Engineer: The target is large ribosomal subunit protein bL21 from the PVC group.

Target sequence: METYAIVTAGGRQFRVTTGMVLDVDRLAEKPGKKVTLGPVLAGRGKGGFEVGRPELKGAKVMAEVVGPVRGKKVISYKFKRRKGYHRKIGHRQDLTRLKITEIKLNGA

Starting nanobody, numbered sequentially: QVQLQESGGGLVQPGGSLRLSCAASGDISSILAIGWYRQSPGKQRELVATIFKIGVTEHVYSVKGRFTISRENAKNAWYLQMNSLKPEDTGVYYCHALIRGYGHSWGQGTQVTVSS

Co-folded model of the target and the binder:
Amino acid sequence: METYAIVTAGGRQFRVTTGMVLDVDRLAEKPGKKVTLGPVLAGRGKGGFEVGRPELKGAKVMAEVVGPVRGKKVISYKFKRRKGYHRKIGHRQDLTRLKITEIKLNGA
Amino acid sequence: QVQLQESGGGLVQPGGSLRLSCAASGDISSILAIGWYRQSPGKQRELVATIFKIGVTEHVYSVKGRFTISRENAKNAWYLQMNSLKPEDTGVYYCHALIRGYGHSWGQGTQVTVSS
Repeated sequence: METYAIVTAGGRQFRVTTGMVLDVDRLAEKPGKKVTLGPVLAGRGKGGFEVGRPELKGAKVMAEVVGPVRGKKVISYKFKRRKGYHRKIGHRQDLTRLKITEIKLNGA
Repeated sequence: QVQLQESGGGLVQPGGSLRLSCAASGDISSILAIGWYRQSPGKQRELVATIFKIGVTEHVYSVKGRFTISRENAKNAWYLQMNSLKPEDTGVYYCHALIRGYGHSWGQGTQVTVSS
């Protein structure tokens, strides 16, 4: 069974399945809090594939906040060179790590 | 705002092939997904295939294995390759864009007729 959903979070799309871990743009919620991702654009469940217009109404993707994480490094190339280390200067995204706990697709 | 223009429809014999094109203009970066829908005479518009910005594709059961949705980033164009066409595939085919911010856009449609 390959239940999945296409969701947006922080301006990006993710293909998610239950139990998956993903990093999104920072959220205010503390570790352990439950959050709902969205909008859900589409999903595949027992009834097949459905796509929203523009969102898949009634669908929910729920996640638990794992905690803050360091974002993708936008200057990672400068840090790993040989001796002569530069200062760690640059732009870093603050992200929130989530664990997908449940995908409910529209049954109505 | 996104505008969509379909092309490539026409009359074809059963078993034949057609390739539909959807060209987009305007705020292309706002497109989250492109879909092909079709409307047969006397029926409601139904989904045929979808391709998402992240590259995930899906096709409805009735066309899986026969139709393939794809895109060409350099031309801001999307395609529906339709092989092994059947009379049941006859209808007006519409390109649809799902737009960031809960909007959407439709093309005007292109007629596909599969007739012996």

Analyst: All structures and binding effects here are computed predictions, not experimental measurements.

Engineer: Does binding get better or worse with V56F/L98K?

Analyst: Better, by prediction, so this becomes the template. In the binder's CDR2, F56 covers target Y4, I6 and R15, as valine did. In CDR3, K98 keeps leucine's contacts with target L41 and P54 and adds a hydrogen bond to the backbone of target G52. Binder F52 also gains contact with target L41. Lysine plausibly suits the spot, with a greasy stem and a polar tip, but neither edit is tested alone.

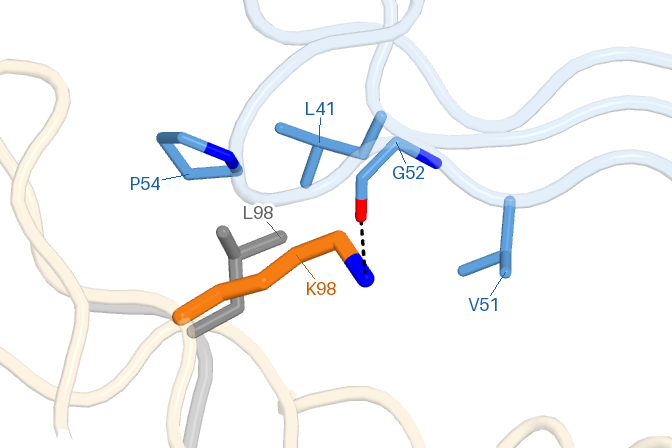
L98K beside target L41, V51, G52 and P54, with the old side chain gray, the new one orange and target residues blue. These views use one predicted model apiece and draw its polar contacts as dashes; some don't hold up in repeat predictions, and the text doesn't count them.

Engineer: Up, down or flat after F52W/Y102S?

Analyst: Sharply down, as predicted, with no reliable pose. Binder F52 in CDR2 sits on a hydrophobic patch formed by target I6, L41, A42 and F49, while Y102 in CDR3 now rests against target P39 and E55. Tryptophan may be too bulky for the patch, and serine gives up an aromatic ring.

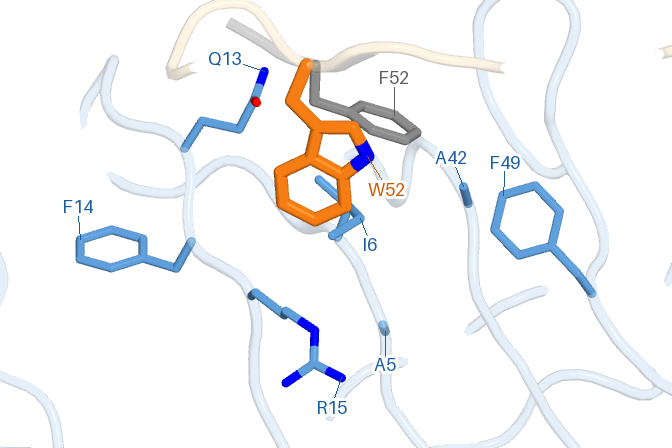
F52W laid onto the template's pose, near target I6, Q13, A42 and F49.

Engineer: Is F52Q/Y102W expected to increase affinity?

Analyst: No, a large decrease is expected, and the model cannot place the binder with confidence. Its position 102 stays aromatic this time, but glutamine brings a polar amide to the hydrophobic patch, a likely mismatch.

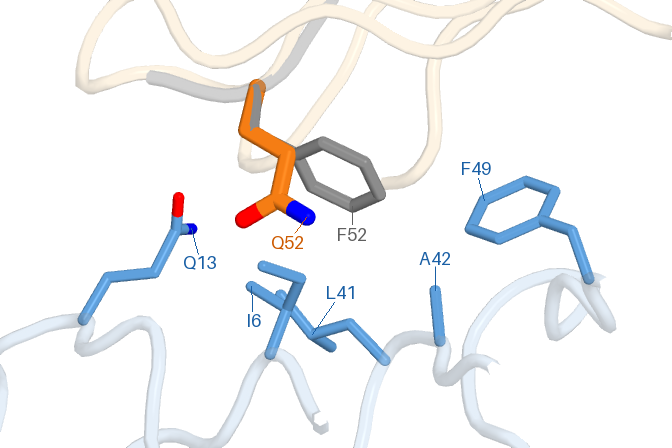
F52Q laid onto the template's pose, near target I6, L41, A42 and F49.

Engineer: Would F56R/Y102N lose grip on the target?

Analyst: Yes, its predicted grip loosens greatly, leaving no dependable pose. Binder F56 lies against target Y4, I6 and R15, so arginine could bring two positive charges together. Asparagine also removes the ring that meets target P39 and E55.

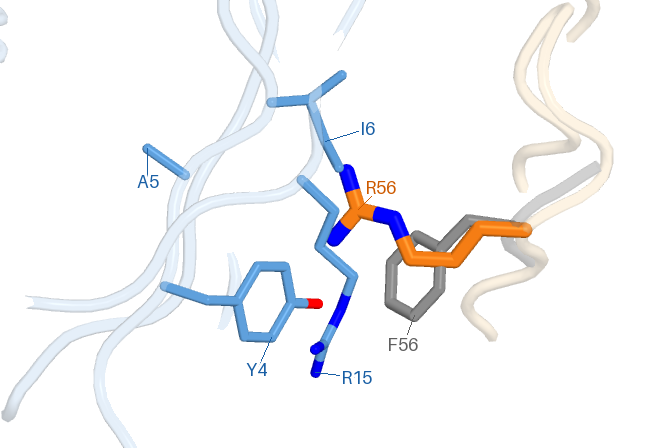
F56R laid onto the template's pose, near target Y4, I6 and R15.

Engineer: Verdict on I54L/G103A?

Analyst: Detrimental, by prediction. In CDR2, L54 keeps isoleucine's backbone hydrogen bond and packing with target Q13, but trades contact with target R15 for F14. Binder position 103 only grazes target P54 either way. Isoleucine's branching may fit this strand better, though the contacts don't settle it.

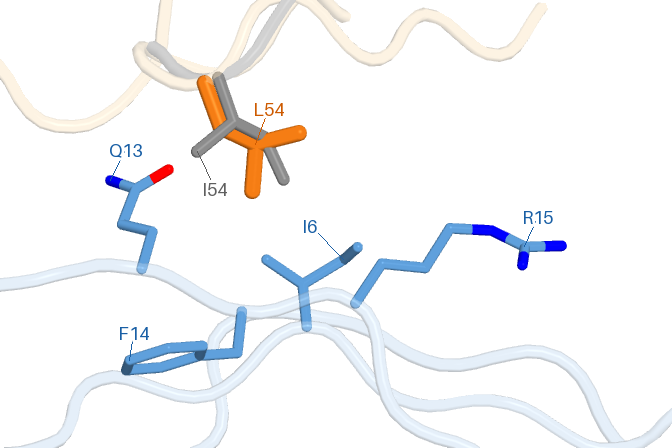
I54L beside target I6, Q13, F14 and R15.

Engineer: Is binding better or worse with I54V/K98L?

Analyst: Much worse, the prediction says, with no trustworthy pose. Valine shortens the binder side chain lying on target Q13 and R15, and leucine cannot make lysine's hydrogen bond to target G52. The starting binder docks with L98, so that reversal alone is an incomplete explanation.

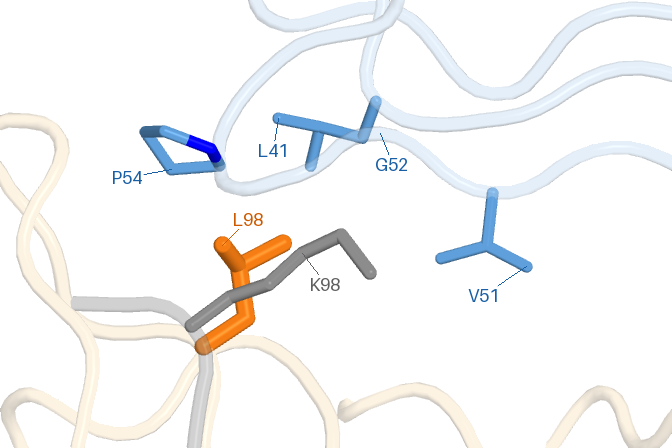
K98L beside target L41, V51, G52 and P54.

Engineer: Up, down or flat for K53E/G103M?

Analyst: Up, as computed, and this is the new template. Binder position 53 in CDR2 keeps its backbone hydrogen bond to target Q13, M103 still only brushes target P54, and binder H104 now packs against that proline. Swapping a positive charge for a negative one might suit a surface carrying several arginines, but no new salt bridge shows this.

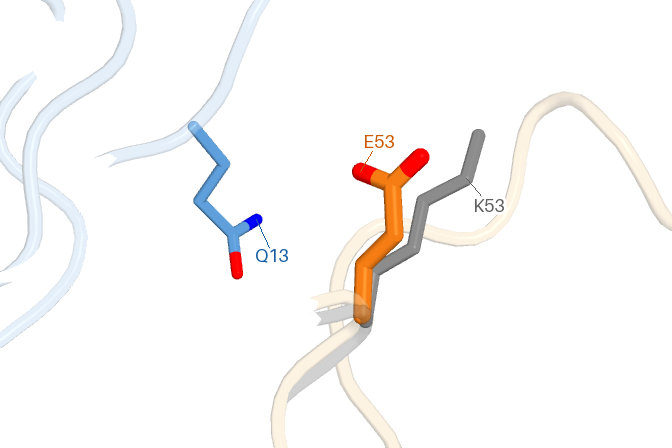
K53E beside target Q13.

Engineer: Should F52Q/E58V raise affinity?

Analyst: No, a steep drop is expected, and the pose becomes uncertain. Binder E58 in CDR2 hydrogen-bonds to target Y4, packs against Y4 and F49, and forms a salt bridge with target R44. Valine can make neither polar link, while glutamine again replaces the ring on the hydrophobic patch.

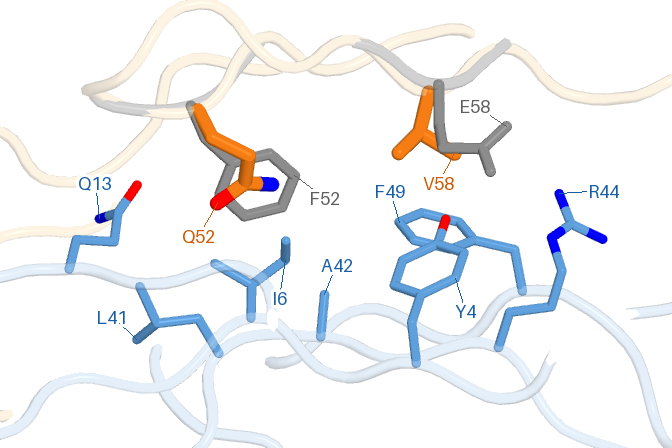
F52Q/E58V laid onto the template's pose, near target Y4, I6, L41, R44 and F49.

Engineer: Would F56V/H104Q loosen the grip?

Analyst: No, the modelled grip tightens, and the template takes both edits. Binder V56, the original residue, gives up target Y4 but keeps I6 and R15. In CDR3, Q104 retains the contact with target P54 and adds a hydrogen bond to the backbone of target R53. That bond may drive the gain, and a ring at binder 56 appears dispensable.

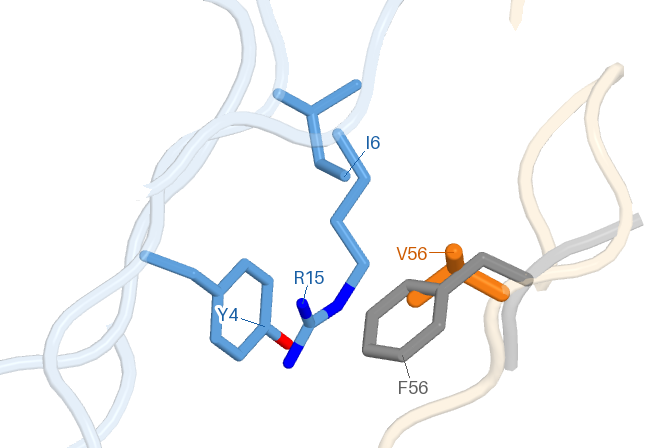
F56V beside target Y4, I6 and R15.

Engineer: Verdict on F52V/E53D?

Analyst: Strongly detrimental in the prediction, which finds no convincing pose. Valine is hydrophobic but probably too small to span target I6, L41, A42 and F49. In the current template, binder E53 also has a side-chain hydrogen bond to target Q13, which the shorter aspartate might miss.

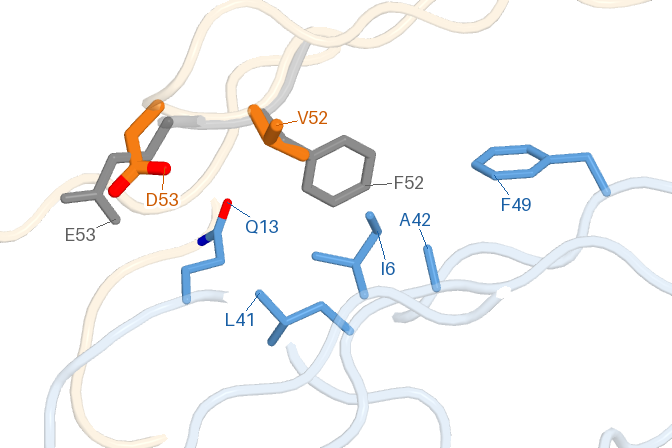
F52V/E53D laid onto the template's pose, near target I6, Q13, L41, A42 and F49.

Engineer: Does the F52Y/E58V variant bind more tightly or more weakly?

Analyst: Far more weakly, by prediction, with no settled pose. Tyrosine keeps the binder's ring but adds a hydroxyl that may be costly to bury. Valine again removes the polar links to target Y4 and R44, so tyrosine cannot be judged separately.

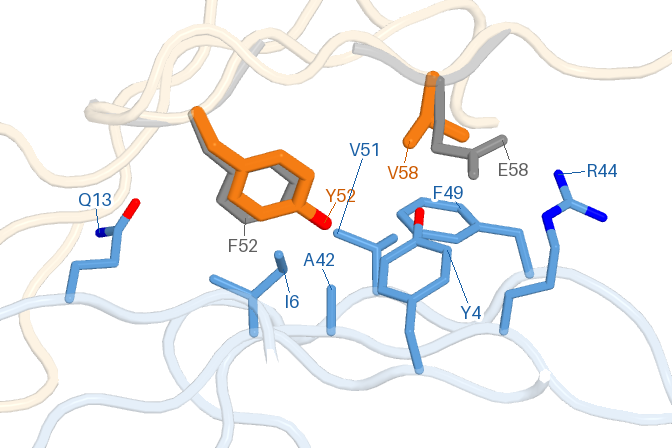
F52Y/E58V laid onto the template's pose, near target Y4, I6, A42, R44 and F49.

Engineer: Up, down or flat with L32P/F52L?

Analyst: Well down, as modelled, and the docking is unreliable. Binder L32 in CDR1 packs on target L41 and makes a backbone hydrogen bond to target Q13. Proline lacks a backbone NH and could distort the loop, while leucine at binder 52 loses phenylalanine's broad, flat face.

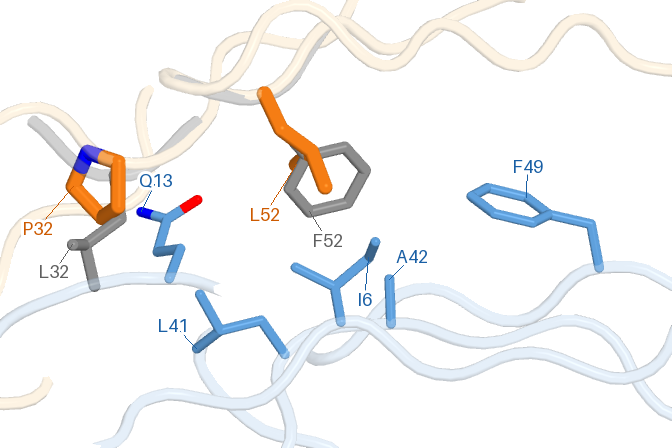
L32P/F52L beside target I6, Q13, L41, A42 and F49.

Engineer: Is an affinity gain expected from L32I/H96K?

Analyst: No, a large loss is expected, with no credible pose. Isoleucine branches closer to the binder's backbone and could disturb the fit with target L41 and Q13. Binder H96 in CDR3 lies against target R53, where lysine's positive charge may be repelled.

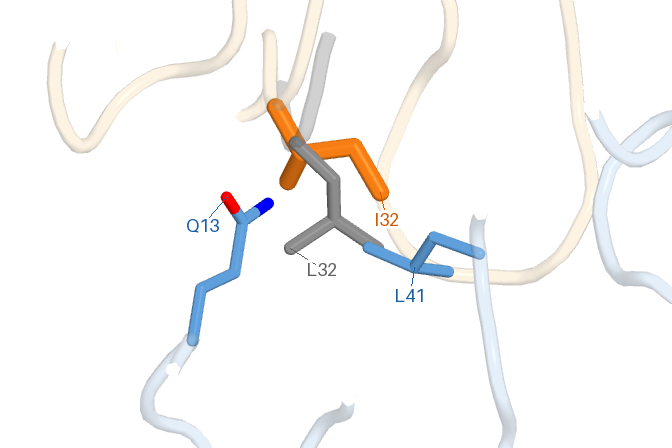
L32I beside target Q13 and L41.

Engineer: Would F52L/E58N weaken the hold?

Analyst: Yes, the predicted hold weakens greatly, and no clear pose emerges. Asparagine can hydrogen-bond but has no charge to pair with target R44. Leucine may again cover the target's hydrophobic patch too poorly.

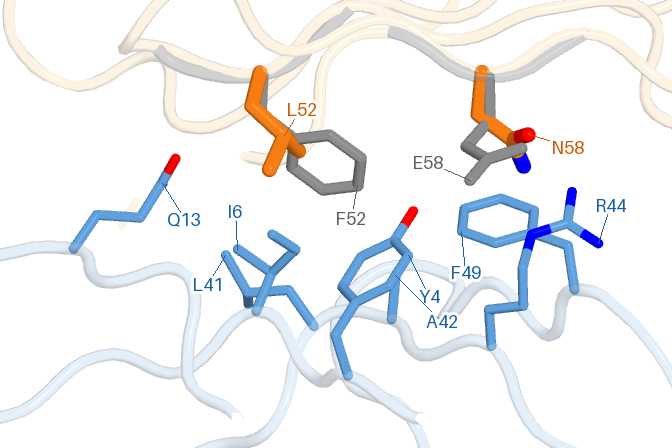
F52L/E58N laid onto the template's pose, near target Y4, I6, L41, R44 and F49.

Engineer: Verdict on I54N/K98Y?

Analyst: Very detrimental, as computed, with the binder's placement in doubt. Asparagine puts a polar group where binder I54 now packs along target Q13, F14 and R15. Tyrosine replaces a flexible lysine with a stiff ring, which may not reproduce the hydrogen bond to target G52.

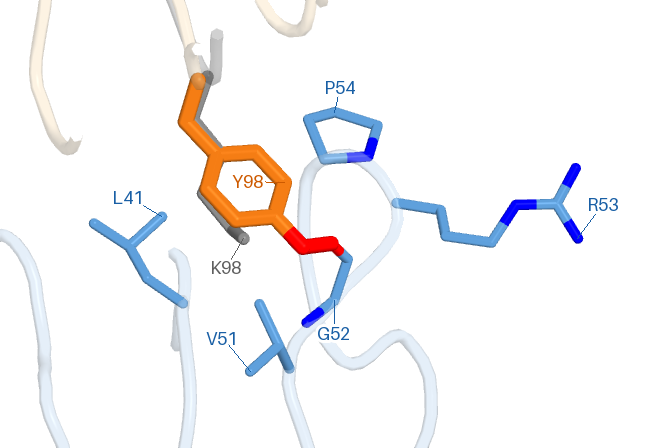
K98Y beside target L41, V51, G52, R53 and P54.

Engineer: Better or worse binding with L32Q/F52M?

Analyst: Much worse, by prediction, although a pose survives. Binder Q32 keeps leucine's contacts with target Q13 and L41. Binder M52 reaches target I6 and A42 but loses L41 and F49. Its neighbours E53 and I54 lose their backbone hydrogen bonds to target Q13, and I54 leaves target F14. This suggests that the phenylalanine helps seat the whole CDR2 loop.

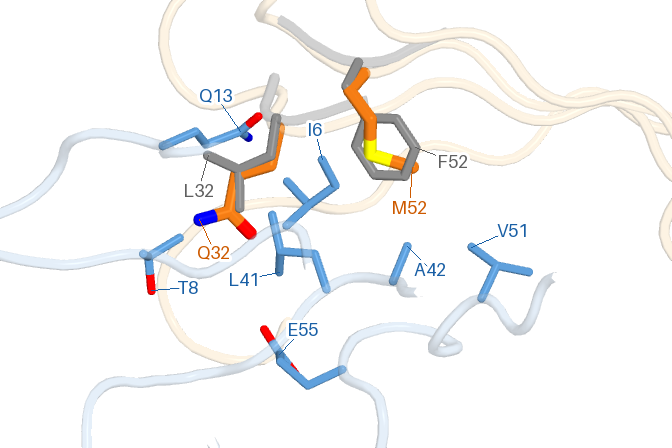
L32Q/F52M beside target I6, Q13, L41 and A42.

Engineer: Up, down or flat after T50R/F52W?

Analyst: Far down in the prediction, with no reliable pose. Binder T50 in CDR2 rests on target F49, which binder F52 also touches. Enlarging both side chains probably crowds that spot, and arginine brings a charge to a nonpolar surface.

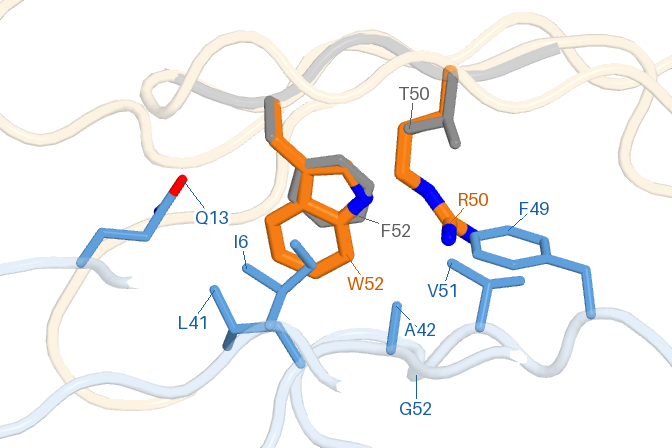
T50R/F52W laid onto the template's pose, near target I6, L41, A42, F49 and V51.

Engineer: Is E58D/Y102S expected to increase affinity?

Analyst: No, a large decrease is expected, though the binder still docks. Its D58 keeps the hydrogen bond to target Y4, the salt bridge with R44 and the contact with F49, but no longer packs on Y4. Binder S102 hydrogen-bonds to target E55 in place of tyrosine's packing on P39 and E55.

Elsewhere, binder F52 loses target L41, and binder E53 loses its hydrogen bonds to target Q13. Both now pack on Q13, and binder H59 gains a backbone hydrogen bond to target R44. The interface seems to shift, and the new contacts apparently don't compensate.

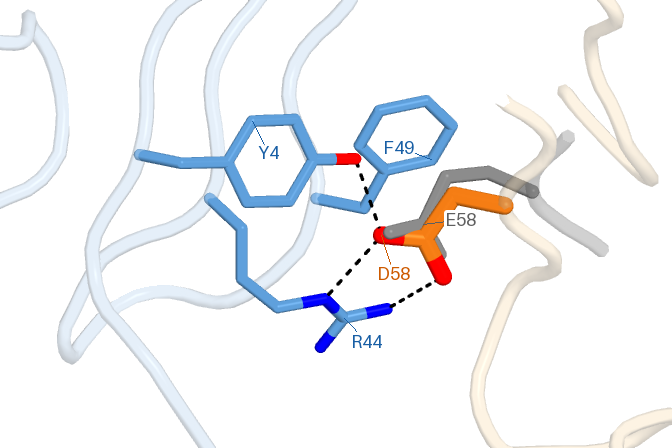
E58D beside target Y4, R44 and F49.

Engineer: Would E53S/M103L lose grip?

Analyst: No, the predicted grip stays about the same, and the template is unchanged. Binder S53 hydrogen-bonds to target Q13 as glutamate did, and L103 just skims target P54, as methionine did. Binder I54 loses its backbone hydrogen bond to target Q13 at little apparent cost. A negative charge at binder 53 therefore seems unnecessary.

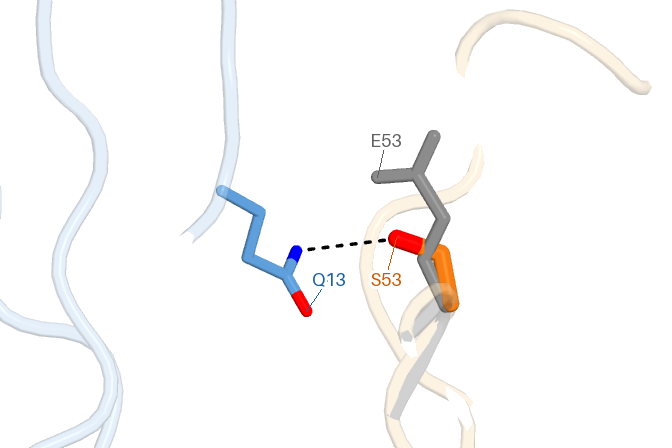
E53S beside target Q13.

Engineer: Which design is best overall?

Analyst: The template carrying K53E/L98K/G103M/H104Q, with position 56 back at valine. It is predicted to bind far better than the start, with a confidently modelled interface.

Final sequence: QVQLQESGGGLVQPGGSLRLSCAASGDISSILAIGWYRQSPGKQRELVATIFEIGVTEHVYSVKGRFTISRENAKNAWYLQMNSLKPEDTGVYYCHAKIRGYMQSWGQGTQVTVSS

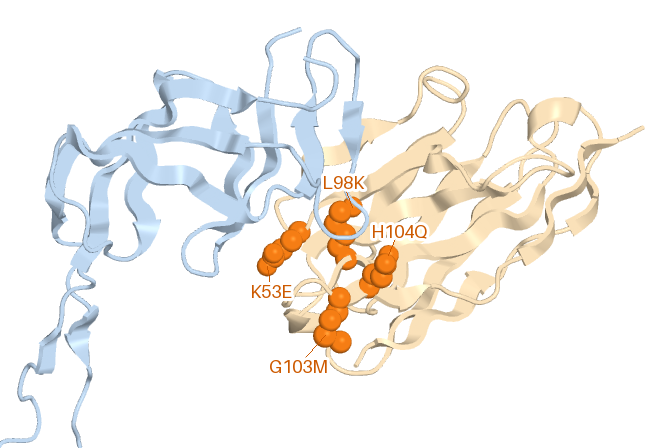
The final complex, with the target pale blue, the binder pale orange and side chains that differ from the start as orange spheres.

Engineer: What does this target want from a binder?

Analyst: On the target's strands, the predictions favor phenylalanine at binder 52, covering target I6, L41, A42 and F49. Every variant replacing it fares far worse, though each carries a second edit. Around it, they favor binder L32 on target L41, a compact T50 on target F49, and I54 and V56 near target R15. Binder E58 supplies the length and charge to meet target Y4 and R44, while the binder backbone at 32, 53 and 54 hydrogen-bonds to target Q13.

On the target's loop, they favor long side chains with polar tips: binder K98 and Q104 reach the backbone of target G52 and R53. Binder Y102 lays a ring against target P39 and E55, and binder Y37, H96 and W106 pack on target R53. Binder positions 53 and 103 appear more tolerant.

The predictions argue against resizing binder F52 or making it polar, shortening or neutralizing binder E58, replacing binder Y102, and placing positive charges at binder 56 or 96, beside target arginines.